Q: What surface does this minibinder cover on its target, the DUF722 domain-containing protein from Fructobacillus?

A: It covers a helical patch where aliphatic and aromatic side chains lie among charged ones. All structures and binding outcomes here are computed, and none rests on an experiment.

Q: The target sequence is: MTTEHKSKQIDLIFKDYYSGTIENRIKLRRIDLSFSGSVDENIGGGRKQNEHPRVQDNRIIKEESDNEMNRLKHNLKVLEIFNESLIESDKKLMAAHYSDRNYLTWSQISFLINKSESMCHKDLNRLKKTFDDEYLKFYLA

The starting binder is: SFLSFEELREIMREHNITNPPLIESAERVQRKYEAAKKDPDAMEDFERATKILQRFIELHLSQ

Computed backbone of the complex, before any changes:
Amino acid sequence: MTTEHKSKQIDLIFKDYYSGTIENRIKLRRIDLSFSGSVDENIGGGRKQNEHPRVQDNRIIKEESDNEMNRLKHNLKVLEIFNESLIESDKKLMAAHYSDRNYLTWSQISFLINKSESMCHKDLNRLKKTFDDEYLKFYLA
Amino acid sequence: SFLSFEELREIMREHNITNPPLIESAERVQRKYEAAKKDPDAMEDFERATKILQRFIELHLSQ
């Protein structure tokens, strides 16, 4: 695995988190799972507002057993742990660079966080190396 | 609250943690501890690695 390939992999992981994509996928998957449970519902009341407690329990069990949902929640949690460990200037750098999918230029990011463009690049490379060294193994597990 | 590396090792033992990324992380923390004994400038790196280990132990045990 080349260093350039791993660096691009980490960029995609950060984009997924800082853009909000992981959270959106969780929301969409939760909706999909709620529809898949309708065949097993034997509802005496016939309305969704009157759903039997057993039906709600089945939906919770389906979500907890869903491989895609579990992977999304795991990915989200690893990135939350990473982001919580960052000092405020690093949090701003990451949010500015990855959340808008490169809408901001390095000049604009430099102004936003009050650091030179050279320092912004240095900090980004340090953060990518930190994630690679300390977090990627948990992310991929 | 953050625990010491010794406390984290005890937790891993008590819970029979065999999860490979956690074992590797603990081994990495041990190496950083040995480095910090020889060079005070390495203490911050050791402390950071210990905190990372704790967060992922907590995640592992919450599942």

How do they meet?

A: On binder helix 2, Pro21, Leu22 and Ser25 rest against target Phe138, Pro21 and Glu24 touch target Lys137, and Arg28 forms a salt bridge with target Glu134. On helix 3, Phe56 nestles among target Val78, Ile81, Tyr135 and Phe138. Nearby, binder Ile52 meets target Glu134 and Tyr135, Arg55 meets target Ile81, and Leu59 meets target Lys77. Every edit is made to the best binder so far, called the parent sequence.

Q: What happens with p.Arg55Ala, p.Phe56Tyr and p.Leu59Phe?

A: The variant scores far below the parent sequence and has no reliable placement. Alanine removes most of the side chain touching target Ile81, tyrosine brings a hydroxyl into a hydrophobic cluster, and phenylalanine adds bulk beside target Lys77. Any of these could contribute.

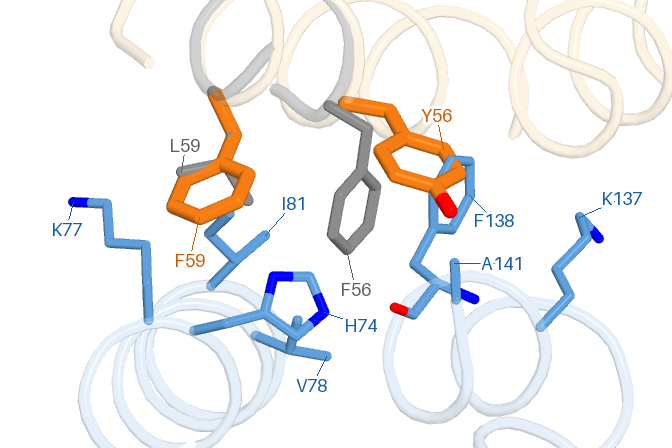
Edits p.Phe56Tyr and p.Leu59Phe are overlaid on the parent pose near target Lys77, Val78, Ile81 and Phe138, with old side chains gray, new ones orange and target residues blue. Here and below, any dashes link polar atoms that lie close in one sampled model; only those that persist from model to model count as bonds in the text.

Q: How about p.Leu22Ala, p.Glu24Asp and p.Leu59Ile?

A: They are predicted to weaken binding greatly, leaving the pose uncertain. The shorter helix 2 side chains may fail to reach target Phe138 and Lys137, while isoleucine branches nearer the backbone than leucine and may fit target Lys77 less well.

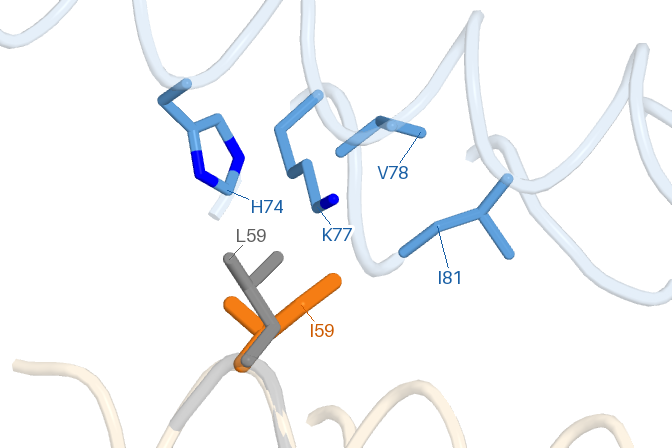
Edit p.Leu59Ile is overlaid on the parent pose beside target His74, Lys77, Val78 and Ile81.

Q: And p.Glu24Ser, p.Ile52Met and p.Gln63His?

A: This set also scores far below the parent sequence, without a dependable pose. Serine removes a negative charge beside target Lys137, and flexible methionine may settle poorly against target Glu134 and Tyr135. Binder Gln63, at the chain's end, has no stable contact to lose.

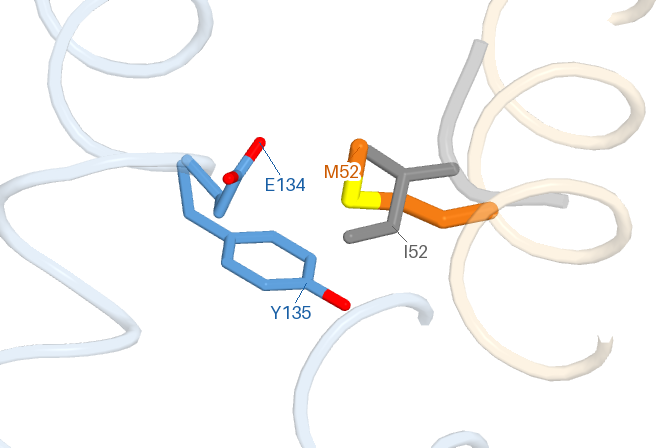
Edit p.Ile52Met appears with target Glu134 and Tyr135.

Q: What do p.Arg28Lys, p.Ile52Ser and p.Phe56Tyr do?

A: Predicted binding weakens sharply, and no clear arrangement emerges. Lysine keeps the charge facing target Glu134 but has less reach. The other edits put hydroxyls where hydrocarbon meets target Tyr135, which could be costly if they are buried without hydrogen-bond partners.

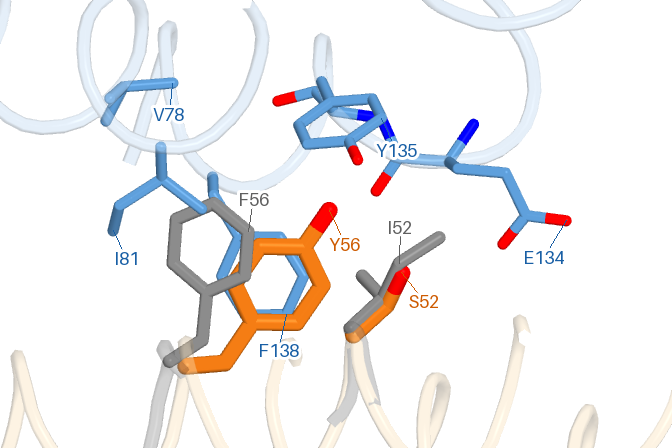
Edits p.Phe56Tyr and p.Ile52Ser are overlaid on the parent pose near target Ile81, Glu134, Tyr135 and Phe138.

Q: How do p.Ser25Gln, p.Arg55Tyr and p.Phe56Val fare?

A: They score far below the parent sequence, with the binder's position unresolved. Valine probably cannot fill the space the phenylalanine ring occupies, while glutamine and tyrosine may crowd target Phe138 and Ile81, respectively.

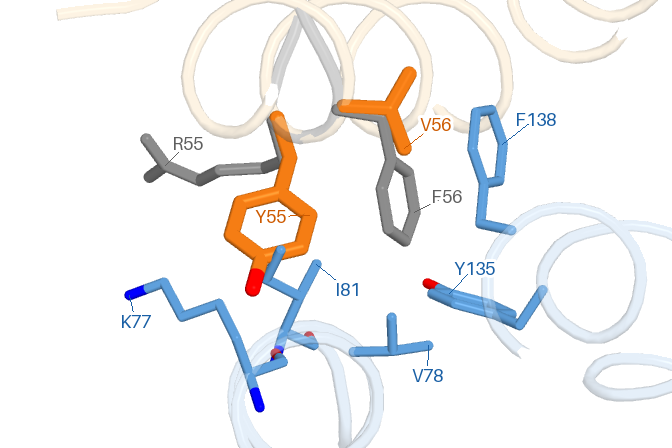
Edits p.Arg55Tyr and p.Phe56Val are overlaid on the parent pose near target Val78, Ile81, Tyr135 and Phe138.

Q: What about p.Leu22Met, p.Arg28Asn and p.Leu59Ile?

A: Binding is predicted to be much weaker, and the docking is unreliable. Short, neutral asparagine cannot keep the salt bridge to target Glu134. The other edits stay hydrophobic but change the shapes offered to target Phe138 and Lys77, so the cause may be shared.

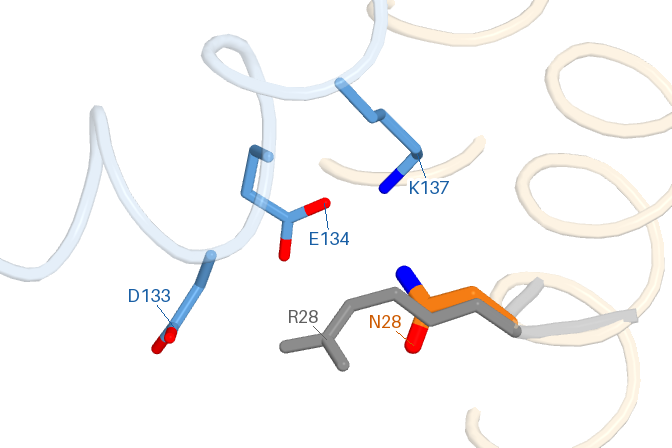
Edit p.Arg28Asn is overlaid on the parent pose beside target Asp133, Glu134 and Lys137.

Q: What does p.Tyr33Arg do?

A: It scores far above the parent sequence and is carried forward. Neither residue at this helix 2 position holds a target contact, so direct contacts do not explain the gain. In the new model, binder Arg28 also pairs with target Asp133, and binder Lys32 with target Glu134. Extra positive charge may favor that acidic patch indirectly.

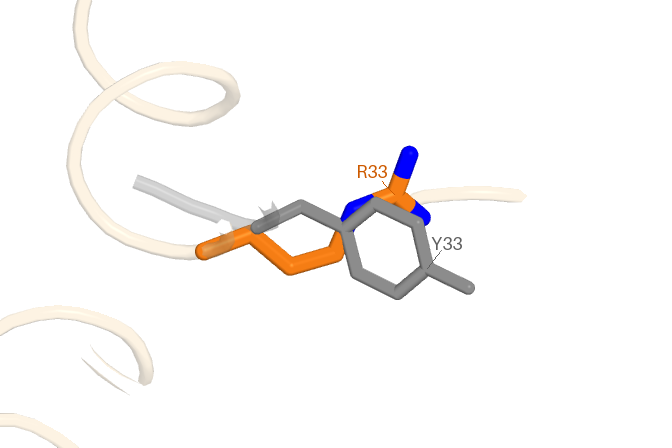
Edit p.Tyr33Arg is shown with no target residue close enough to draw.

Q: And p.Leu22Arg, p.Arg28Tyr and p.Ile52Met?

A: The variant falls far below the new parent sequence and cannot be placed with confidence. Tyrosine cannot form salt bridges with target Asp133 and Glu134, arginine puts a charge where leucine meets target Phe138, and methionine changes the shape facing target Tyr135. Each is a plausible cost.

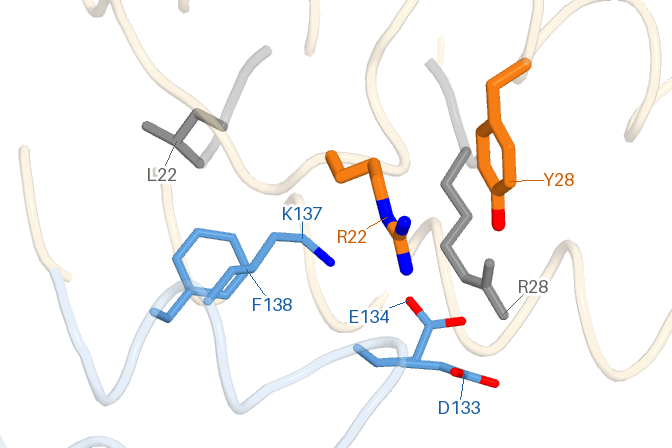
Edits p.Leu22Arg and p.Arg28Tyr are overlaid on the parent pose near target Asp133, Glu134, Lys137 and Phe138.

Q: What comes of p.Leu22Ile, p.Lys32Leu and p.Phe56Gln?

A: They are predicted to weaken binding severely, with no trustworthy pose. Leucine removes a charge paired with target Glu134, and glutamine offers a polar amide to the hydrophobic cluster. Both seem unfavorable, though isoleucine beside target Phe138 may matter too.

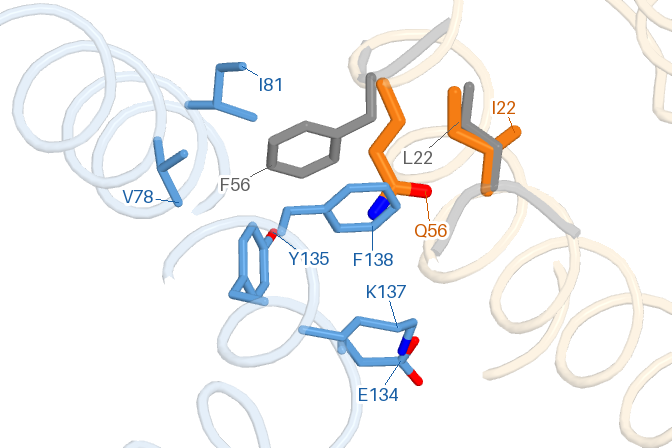
Edits p.Phe56Gln and p.Leu22Ile are overlaid on the parent pose near target Val78, Ile81, Tyr135 and Phe138.

Q: How about p.Ser25Thr, p.Ile52Tyr and p.Phe56Leu?

A: Together they score far below the parent sequence, and the complex is poorly defined. Binder positions 25 and 52 grow while 56 loses its ring, which may spoil the fit around target Tyr135 and Phe138.

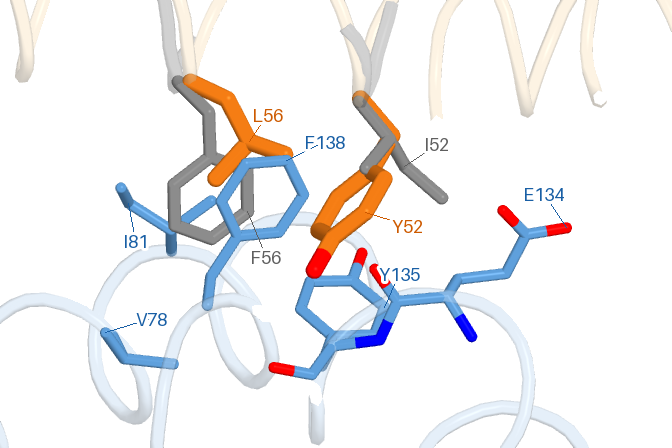
Edits p.Phe56Leu and p.Ile52Tyr are overlaid on the parent pose near target Ile81, Glu134, Tyr135 and Phe138.

Q: What happens with p.Glu44Ala?

A: Predicted binding is essentially unchanged, and the parent sequence stays. Neither glutamate nor alanine at this helix 3 position engages the target consistently, which fits the neutral result.

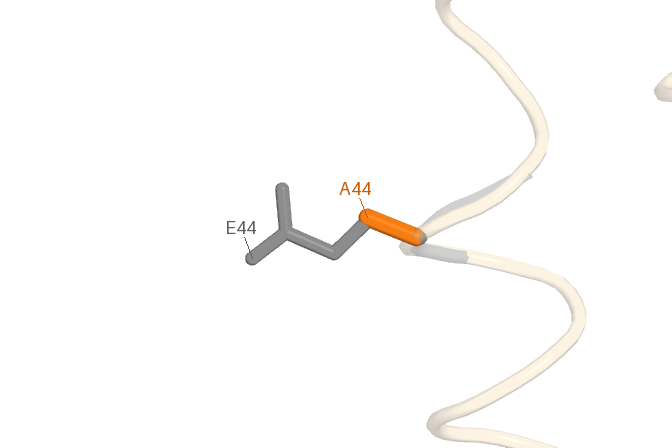
Edit p.Glu44Ala is shown with no target residue within drawing range.

Q: And p.Ser25Thr alone?

A: It scores below the parent sequence. Threonine keeps the contact with target Phe138 and adds a hydrogen bond to target Lys137, while binder Gln63 gains one to target His74. However, binder Arg28 loses its salt bridge to target Asp133, and binder Lys32 and Ile52 let go of target Glu134. Those losses apparently outweigh the new bonds.

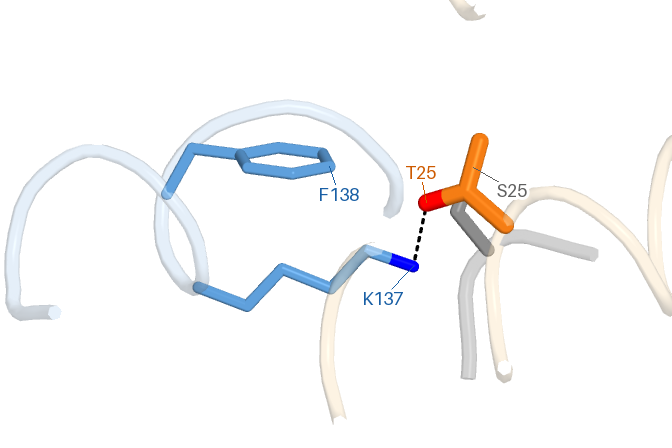
Edit p.Ser25Thr appears with target Lys137 and Phe138.

Q: What do p.Arg28Gln, p.Arg55Gln and p.Leu59Met do?

A: They are predicted to weaken binding greatly. Binder Gln28 trades the salt bridges with target Asp133 and Glu134 for a hydrogen bond to target Lys137. Binder Gln55 still touches target Ile81, Met59 spreads across target His74, Lys77 and Val78, and binder Arg48 picks up target Glu134. Lost positive charge is a likely cause, though the edits are not separated.

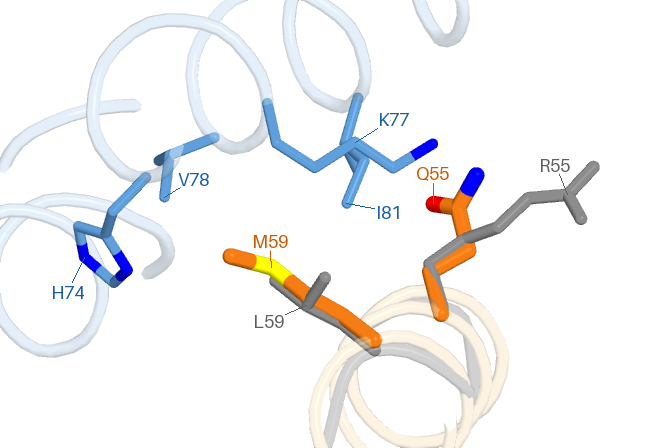
Edits p.Leu59Met and p.Arg55Gln appear with target His74, Lys77, Val78 and Ile81.

Q: How do p.Phe2Tyr, p.Ser25Thr and p.Ile52Val fare?

A: This variant scores above the parent sequence and replaces it. Binder Val52 keeps target Tyr135 and exchanges Glu134 for Ile81, a more natural partner for a hydrocarbon. Binder Thr25 only grazes target Phe138, and Tyr2, in a loop, makes no lasting contact. Binder Glu24 now forms a salt bridge with target Lys137 and Gln63 hydrogen-bonds to target His74, although the bridges from Arg28 to target Asp133 and Lys32 to target Glu134 disappear. Since threonine alone is unfavorable, its companions probably compensate or change how it fits.

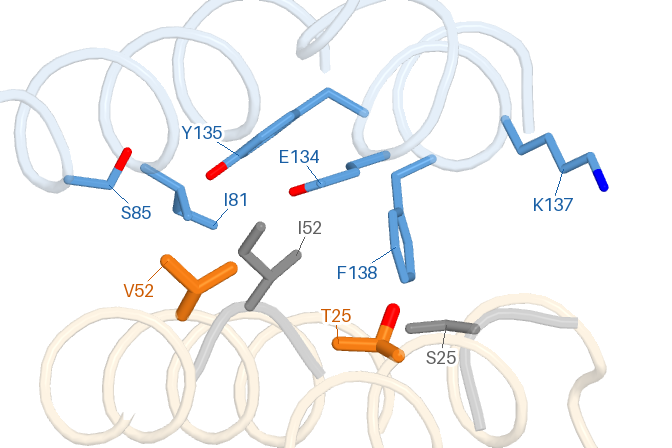
Edits p.Ile52Val and p.Ser25Thr appear with target Ile81, Glu134, Tyr135, Lys137 and Phe138.

Q: What about p.Ala26Lys, p.Lys38Arg and p.Glu44Ala?

A: They are predicted to strengthen binding, and all are kept. Positions 26 and 38 on helix 2 and 44 on helix 3 have no stable target contact before or after. Yet binder Lys32 and Arg48 gain salt bridges to target Glu134, while Arg28 comes near the like-charged target Lys137. A more positive binder may suit the acidic patch, though p.Glu44Ala alone makes little difference in the earlier parent sequence.

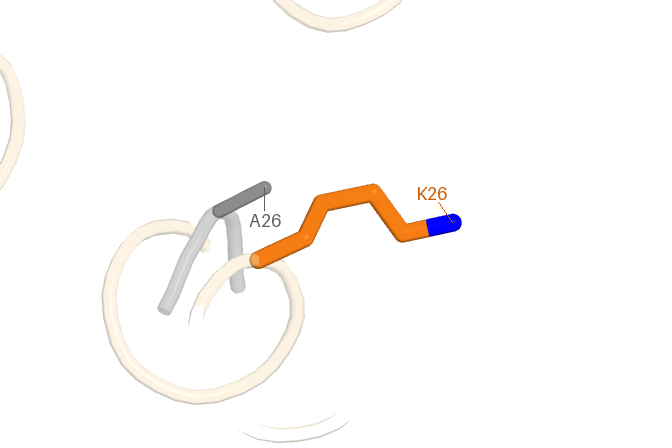
Edit p.Ala26Lys is shown with no target residue near enough to include.

Q: What does p.Lys32Asn do?

A: It scores far below the parent sequence. Asparagine loses the salt bridge to target Glu134, binder Arg48 loses its own, and the binder shifts. Lys32 seems to anchor this pose, although an earlier variant improves while losing that bridge, so its charge may matter beyond the direct pairing.

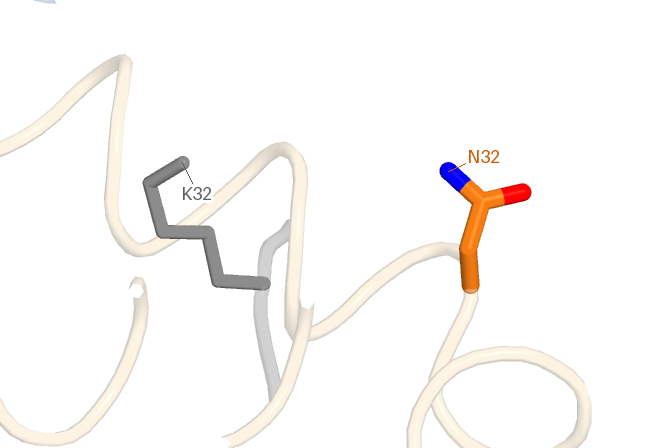
Edit p.Lys32Asn is shown with the parent binder overlaid on the new pose and no target residue in range.

Q: And p.Phe56Met?

A: It is predicted to weaken binding and is not kept. Methionine still meets target Ile81, Tyr135 and Phe138 but misses Val78. A flexible chain apparently fills this site less completely than a flat ring.

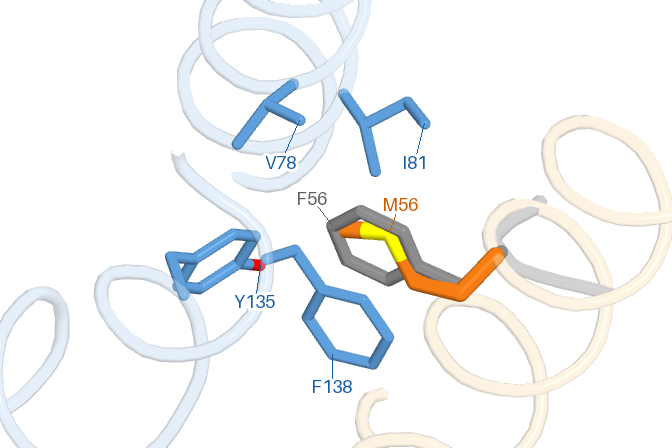
Edit p.Phe56Met appears with target Val78, Ile81, Tyr135 and Phe138.

Q: Which design comes out best overall?

A: The one carrying p.Phe2Tyr, p.Ser25Thr, p.Ala26Lys, p.Tyr33Arg, p.Lys38Arg, p.Glu44Ala and p.Ile52Val. It scores far above the start and has a confidently predicted interface. Its sequence is: SYLSFEELREIMREHNITNPPLIETKERVQRKREAAKRDPDAMADFERATKVLQRFIELHLSQ

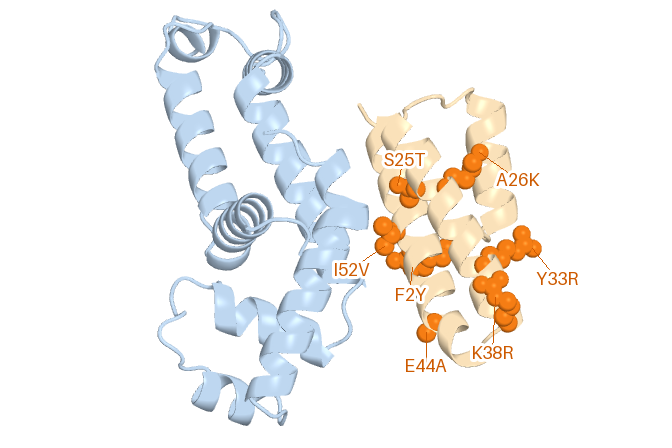
The final complex shows the target in pale blue, the binder in pale orange and side chains that differ from the start as orange spheres.

Q: What does this target want from a binder?

A: The predictions favor a hydrophobic center, with binder Phe56 against target Val78, Ile81, Tyr135 and Phe138. Around it sit nonpolar binder side chains: Pro21 and Leu22 on target Phe138, a compact Val52 on target Tyr135, and Leu59 on target His74 and Lys77.

They also favor long, positive side chains at binder positions 28, 32 and 48, facing the acidic patch of target Asp133 and Glu134. Added positive charge outside the contact surface, most clearly Arg33, appears to help. At the edges, binder Glu24 pairs with target Lys137, Arg55 lies on target Ile81 and pairs with target Glu84, and Gln63 hydrogen-bonds to target His74.

The predictions argue against replacing binder Phe56 or neutralizing Lys32, each of which is unfavorable as a single edit. Variants changing Leu22, Arg28, Arg55 or Leu59 also fare poorly, but those edits always come in groups, so that warning is less certain.